Mutations in a minibinder against nucleotide kinase

The target is a nucleotide kinase from Eubacteriales.

Target sequence: MKKLIFISGTMGVGKSTVSERLYRELDDAVYLDGDWCWKMHPFVVSEENKRMVLENIAFLLRQFLENPSFQYVVFCWVMQEEAIAKELLRRLEGCAYELYRFKLVCNPDALRARLQSNVDVGLREAEVIERSVARLPLYEAVGGVPLDVGEMTVEETVETIRKRLKTAFR

Starting binder sequence: HRLSPEARATLRELARRLMRVEISPREVIDELKEAIRTEERDEVAQTFVDDVLALGDDDDFPFLQSIYYSLD

Co-folded model of the target and the binder:
Amino acid sequence: MKKLIFISGTMGVGKSTVSERLYRELDDAVYLDGDWCWKMHPFVVSEENKRMVLENIAFLLRQFLENPSFQYVVFCWVMQEEAIAKELLRRLEGCAYELYRFKLVCNPDALRARLQSNVDVGLREAEVIERSVARLPLYEAVGGVPLDVGEMTVEETVETIRKRLKTAFR
Amino acid sequence: HRLSPEARATLRELARRLMRVEISPREVIDELKEAIRTEERDEVAQTFVDDVLALGDDDDFPFLQSIYYSLD
Repeated sequence: MKKLIFISGTMGVGKSTVSERLYRELDDAVYLDGDWCWKMHPFVVSEENKRMVLENIAFLLRQFLENPSFQYVVFCWVMQEEAIAKELLRRLEGCAYELYRFKLVCNPDALRARLQSNVDVGLREAEVIERSVARLPLYEAVGGVPLDVGEMTVEETVETIRKRLKTAFR
Repeated sequence: HRLSPEARATLRELARRLMRVEISPREVIDELKEAIRTEERDEVAQTFVDDVLALGDDDDFPFLQSIYYSLD
């Protein structure tokens, strides 16, 4: 049975880093970042673009799930509202897969420290630190296994995910 | 159709409060939902997103793209 892995979290928790490491460590894996489907210029958020992006993500995920080359499909996106994940899964009805949902969380001070490190090396503007921290509570209502990345390295987070992929049926 | 002057001013202030962390993202979503009870949804959402874009940067885009999903 193919495995579909959802990885969510606010900016700065390391979603992309964890997802990039995870899919490279899995045999026969493919990776999609939902933000890639929003790469447009100028950035235009409209009802039409919202629908298009969701349709494109669902199409790509279905294509991956139906392709015999892949046993693991890793999908990384903010998914700060449960309704987003539910709508994607509704569009994947009829595909044969096991769903694994993880949400990367950490206490506010740990997230501040991570983001401050990024600011110190010029990767992010300082003003985004408190905005991302303020978004952490949105994930309380989002489904998935919480992984506290403030207490774990990337390697430990990936290993925890991999262990759950091996034992989730049992 | 364009927003009333009062609604436009309210949305601009809401964006400023969000970006200064004077209001939580959940409260912002609730305020936007209230605004679409009397104003056109796409105009409310697009106006708010444009105001936040003017105040923020690319790191806010994932949150902004999700606003429309939150208003369903």

All structures and binding outcomes described here are computational predictions, and none comes from an assay.

1. Once R26E+Q46L+D59I+F61L is introduced, the predicted interaction weakens, and the starting design remains the parent sequence. Binder R26 and D59 originally form salt bridges with target E81 and R124, respectively, while F61 rests on target F43 and Q46 makes little contact. The variant cannot be placed reliably. Losing both charge pairs is a plausible cause, but no mutation is tested alone.

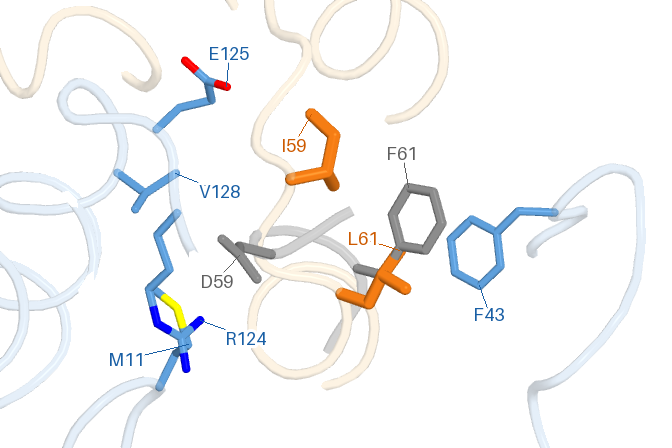
D59I and F61L overlaid on the parent pose near target M11, F43, R124 and V128, with old side chains gray, new ones orange and target residues blue. Dashes in these pictures mark polar contacts in a single prediction; the text counts only contacts that most of the models share.

2. The model indicates that L18Y strengthens the interface, and the mutation is carried forward. In binder helix 1, leucine only grazes target R131, whereas tyrosine packs against it and hydrogen-bonds to target R135. The backbone of binder M19 also gains a hydrogen bond to target R131. Closer engagement of these arginines may outweigh some packing lost elsewhere.

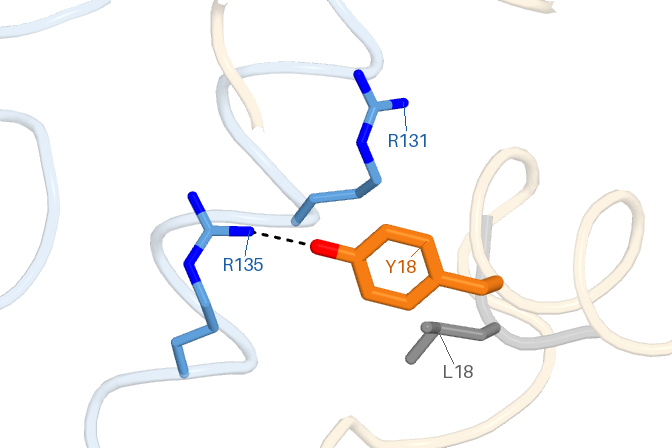
L18Y beside target R131 and R135.

3. The predicted effect of L64E+D72E is strongly unfavorable for binding, so the parent sequence stands. Binder L64, in helix 4, lightly touches target F43, and the terminal D72 pairs with target K50 close to E47. No dependable pose emerges. Placing a charge near an aromatic surface may be costly, although the two mutations cannot be separated.

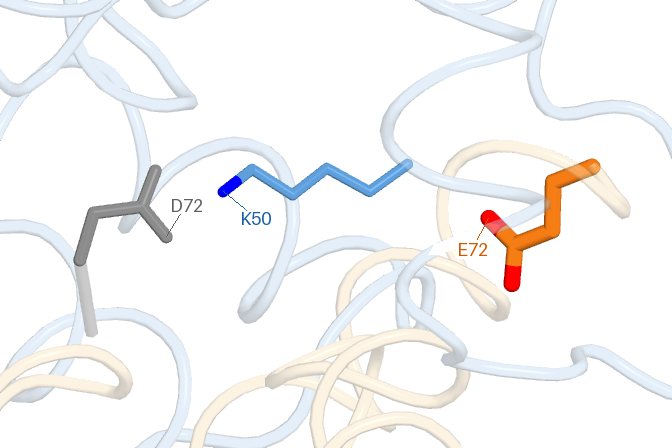
D72E overlaid on the parent pose beside target K50.

4. Against the target, V21N+D42H+L64A+Y68F makes for a much worse predicted binder and is discarded. In the parent sequence, loop residue V21 contacts target E130, L64 is peripheral, and both D42 and Y68 hydrogen-bond to the backbone of target E47. Disturbing those bonds together could explain the result, but the variant has no reliable pose to confirm this.

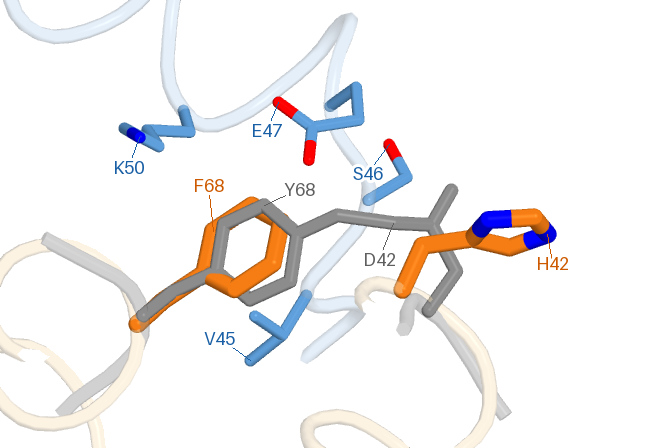
Y68F and D42H near target V45, S46, E47 and K50.

5. With Y69F installed, the binder is expected to be about equivalent, and the parent sequence is retained. This helix 4 ring still packs among target W38, K50, L54, W77 and I84, but loses its hydrogen bond to the target K50 backbone. Ring packing therefore seems more important than the hydroxyl, though a new bond from binder S70 to target Q80 may compensate.

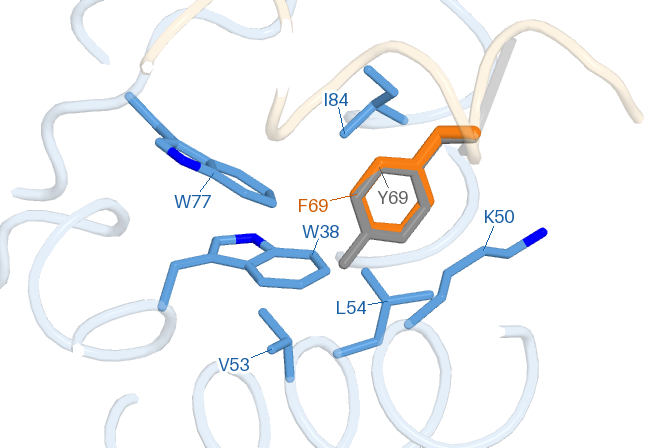
Y69F among target W38, K50, L54, W77 and I84.

6. Once F61Q is introduced, the predicted interaction persists essentially unaltered, and the mutation is not adopted here. Glutamine at this helix 4 position keeps contact with target F43 but gives up target W38, which gains a hydrogen bond from binder Q65. An aromatic ring appears dispensable at position 61.

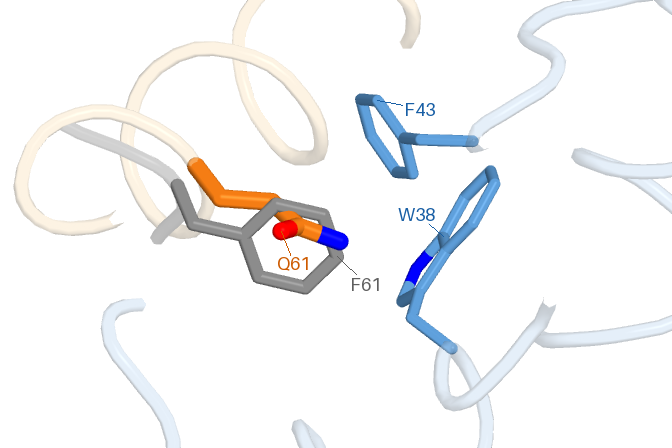
F61Q beside target W38 and F43.

7. According to the model, V49W greatly weakens the interface, so valine stays. Binder V49, in helix 3, lies against F43 and V45 of a target loop. The variant finds no convincing placement, suggesting that the bulky indole does not fit a space suited to a small hydrophobic side chain.

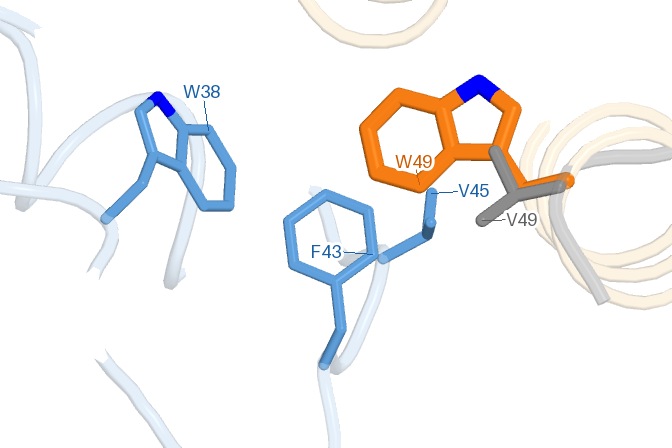
V49W near target W38, F43 and V45.

8. For P25V+F63S+Y68D+D72Q, the computed effect on binding is highly unfavorable, and the set is rejected. Binder P25, in helix 2, ordinarily packs against target A134, R135 and L138, and F63 against target Q80 and R135. Binder Y68 covers target V45, S46, E47 and K50, and D72 pairs with that lysine. No reliable pose results, plausibly because two rings and a salt bridge disappear at once.

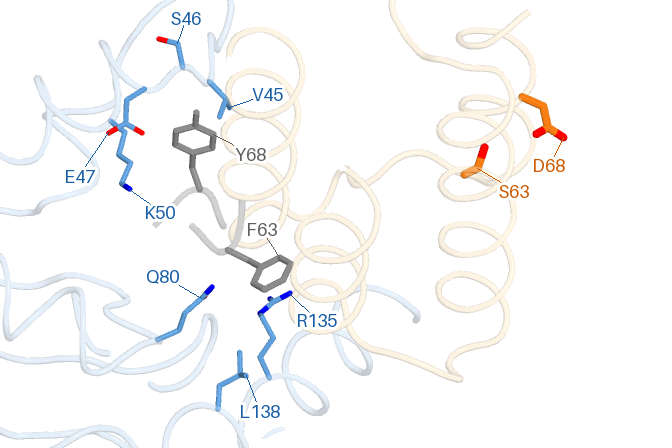
Y68D and F63S overlaid on the parent pose near target V45, E47, K50, Q80 and R135.

9. S70R makes for a far worse predicted binder against the target and is dropped. Binder S70, in helix 4, sits against target E81. Arginine might seem a natural partner for that glutamate, yet the complex cannot be modelled with confidence. The site may lack room for so long a side chain.

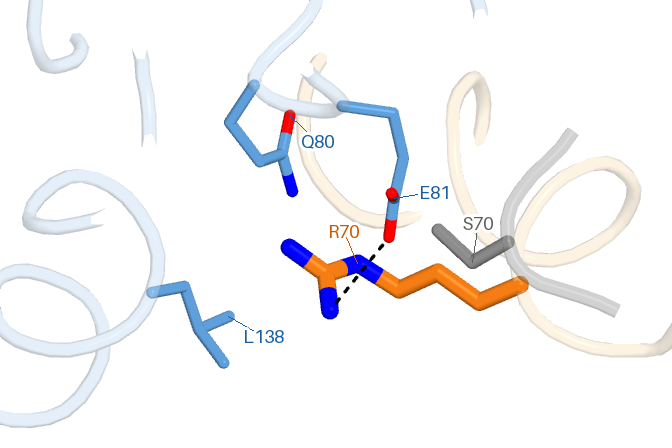
S70R near target Q80, E81 and L138.

10. With P62K installed, the binder is predicted to be markedly inferior, and proline is kept. Binder P62, in helix 4, contacts target V78, while the lysine variant has no well-defined pose. A flexible, charged side chain probably suits this nonpolar contact poorly, and proline may also help set the local backbone shape.

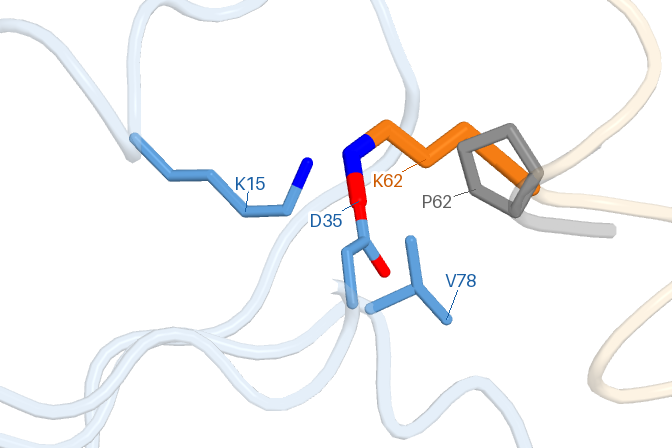
P62K near target K15, D35 and V78.

11. Once F61Q+Y69F is introduced, the predicted interaction strengthens, and both mutations enter the parent sequence. Binder Q61 retains target F43, and F69 retains target K50, L54 and I84. In this model both lose target W38 and F69 also loses target W77, while binder F63 gains packing against target L138. Each mutation is neutral alone, and the contacts do not clearly explain their joint benefit.

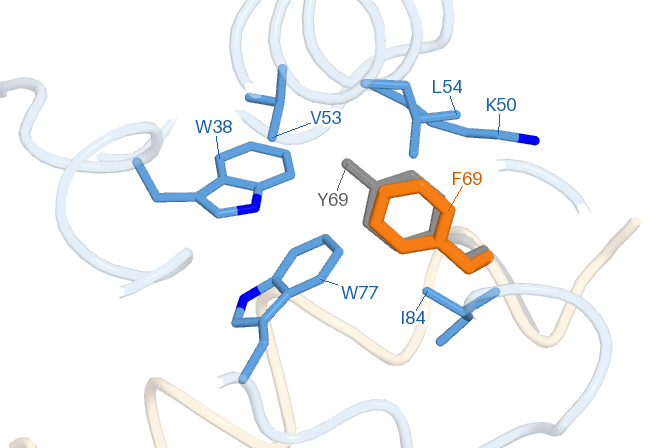
Y69F with target W38, K50, L54, W77 and I84.

12. The model finds that Y18V strengthens the interface, and valine is carried forward. It only brushes target R131 and R135, giving up the tyrosine's packing and hydrogen bond, while binder V21 regains contact with target R131. The tyrosine's bond is thus apparently unnecessary in this background. The contacts leave unexplained why both L18Y and Y18V help.

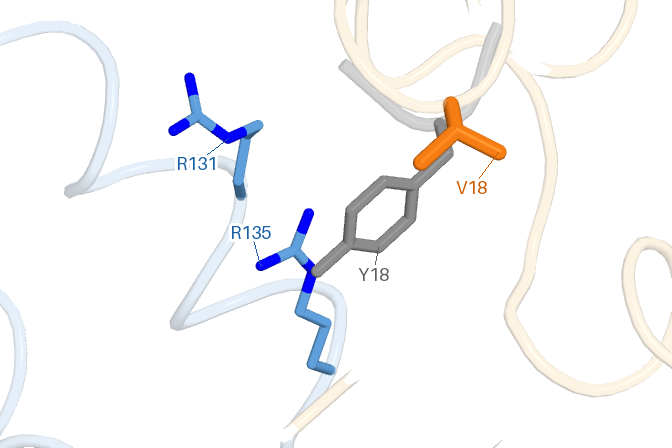
Y18V beside target R131 and R135.

13. The predicted effect of R26L+E34R+R41K+D51A is favorable for binding, and all four mutations are kept. Binder R26 by now has no stable target contact, and leucine merely skims target P137 and L138. Positions 34 and 51 make no lasting contact before or after. In helix 3, K41 preserves the arginine's salt bridge to target E47. No contact accounts for the gain, and no single mutation can be credited.

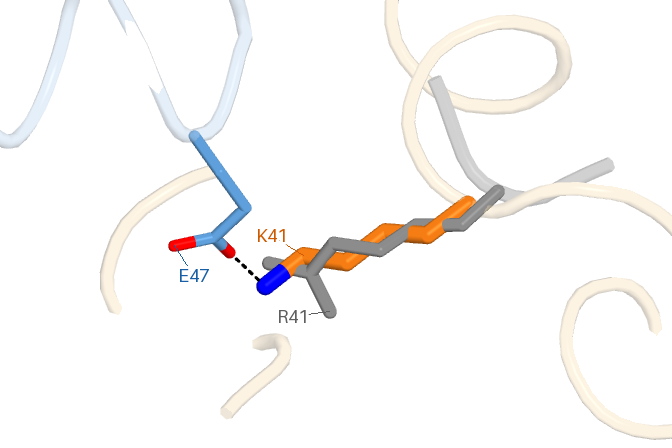
R41K beside target E47.

14. Against the target, Q65A makes for a worse predicted binder, so glutamine remains. From helix 4, Q65 hydrogen-bonds to target D35 and W77 and packs against target W38 and F43. Alanine keeps only the packing, and binder S66 and Y68 also lose hydrogen bonds. New contacts elsewhere apparently fail to replace this polar network.

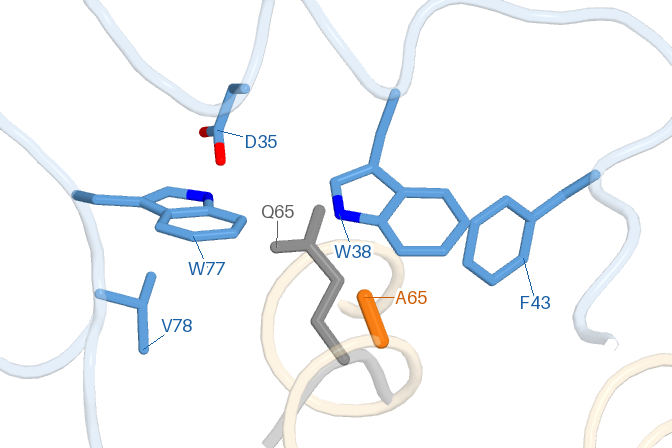
Q65A among target D35, W38, F43 and W77.

15. With D42P installed, the binder is expected to be far inferior, and the parent sequence is unchanged. Binder D42 touches target S46 and hydrogen-bonds to the backbone of target E47, despite their like charges. The variant cannot be positioned with confidence. Proline lacks the polar side chain and may also distort helix 3.

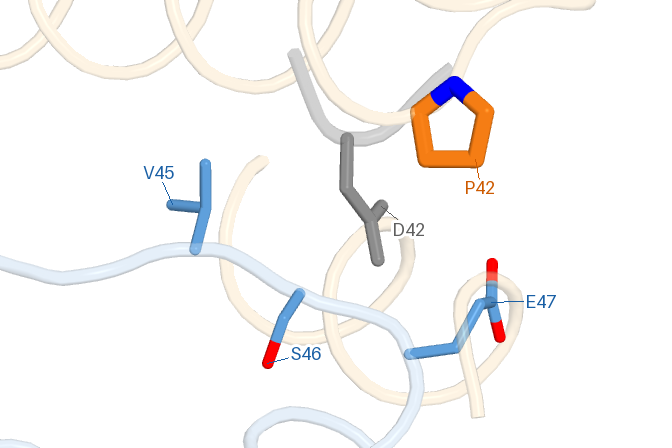
D42P overlaid on the parent pose near target V45, S46 and E47.

16. Once F69W is introduced, the modelled interaction stays about the same, and phenylalanine is retained. Tryptophan keeps target K50 and I84 but exchanges target W38 and W77 for L54 and Q80. Together with trial 5, this suggests that the largely hydrophobic site accepts several aromatic rings without rewarding extra size.

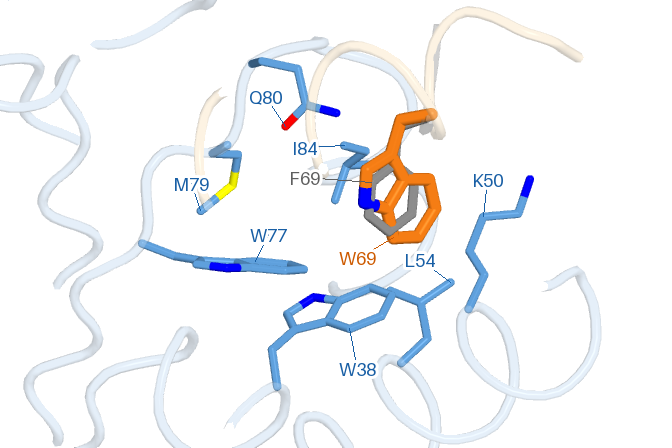
F69W among target W38, K50, L54, W77, Q80 and I84.

17. The model indicates that K41E weakens the interface, so lysine stays. Binder K41 forms a salt bridge with target E47, although it also lies near target K50. Glutamate holds no stable contact, and binder S66 loses its hydrogen bond to target Y139. Since arginine and lysine both make the bridge, positive charge probably matters here.

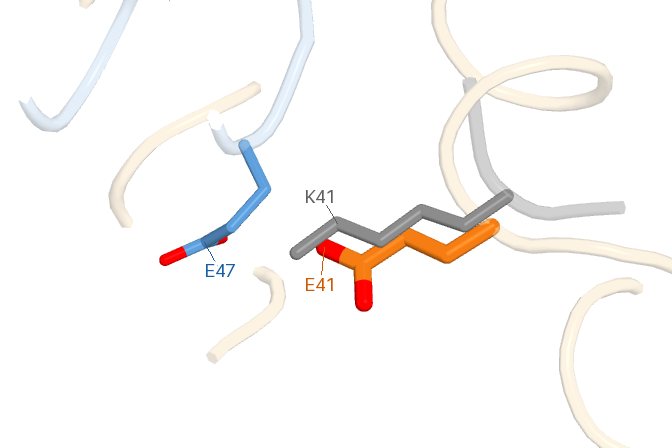
K41E beside target E47.

The best design comes from trial 13 and carries L18V+R26L+E34R+R41K+D51A+F61Q+Y69F relative to the start. It is predicted to bind far better than the starting design, and its interface is modelled with confidence.

Final binder sequence: HRLSPEARATLRELARRVMRVEISPLEVIDELKRAIRTEEKDEVAQTFVDAVLALGDDDDQPFLQSIYFSLD

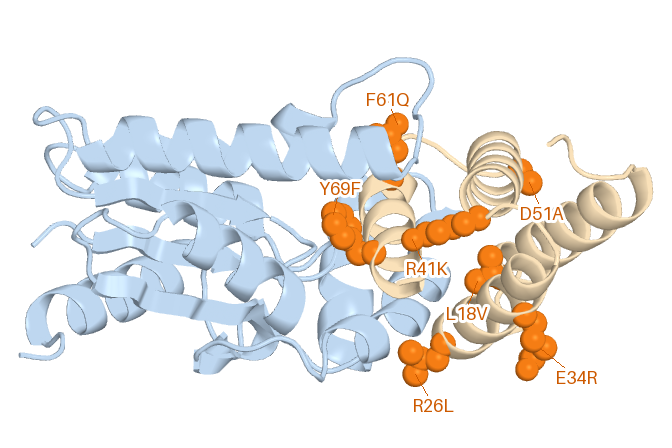
The whole final complex, with the target pale blue, the binder pale orange and side chains that differ from the start as orange spheres.

The predictions favor an interface carried mainly by binder helix 4. Position 69 suits an aromatic ring facing target W38, K50, W77 and I84, and position 65 a glutamine that can bond to target D35 and W77. Binder Q61 and F69 help as a pair. In helix 3, the models prefer a positive residue at 41 opposite target E47, aspartate over proline at 42, and a compact hydrophobic residue at 49 against target F43 and V45.

The best model also keeps binder D59, D60 and D72 paired with basic target residues, P25 and F63 against target R135 and L138, and Y68 along the target loop at V45 and S46, although none is tested alone. The predictions disfavor tryptophan at 49, long basic side chains at 62 and 70, charge reversal at 41 and truncation at 65.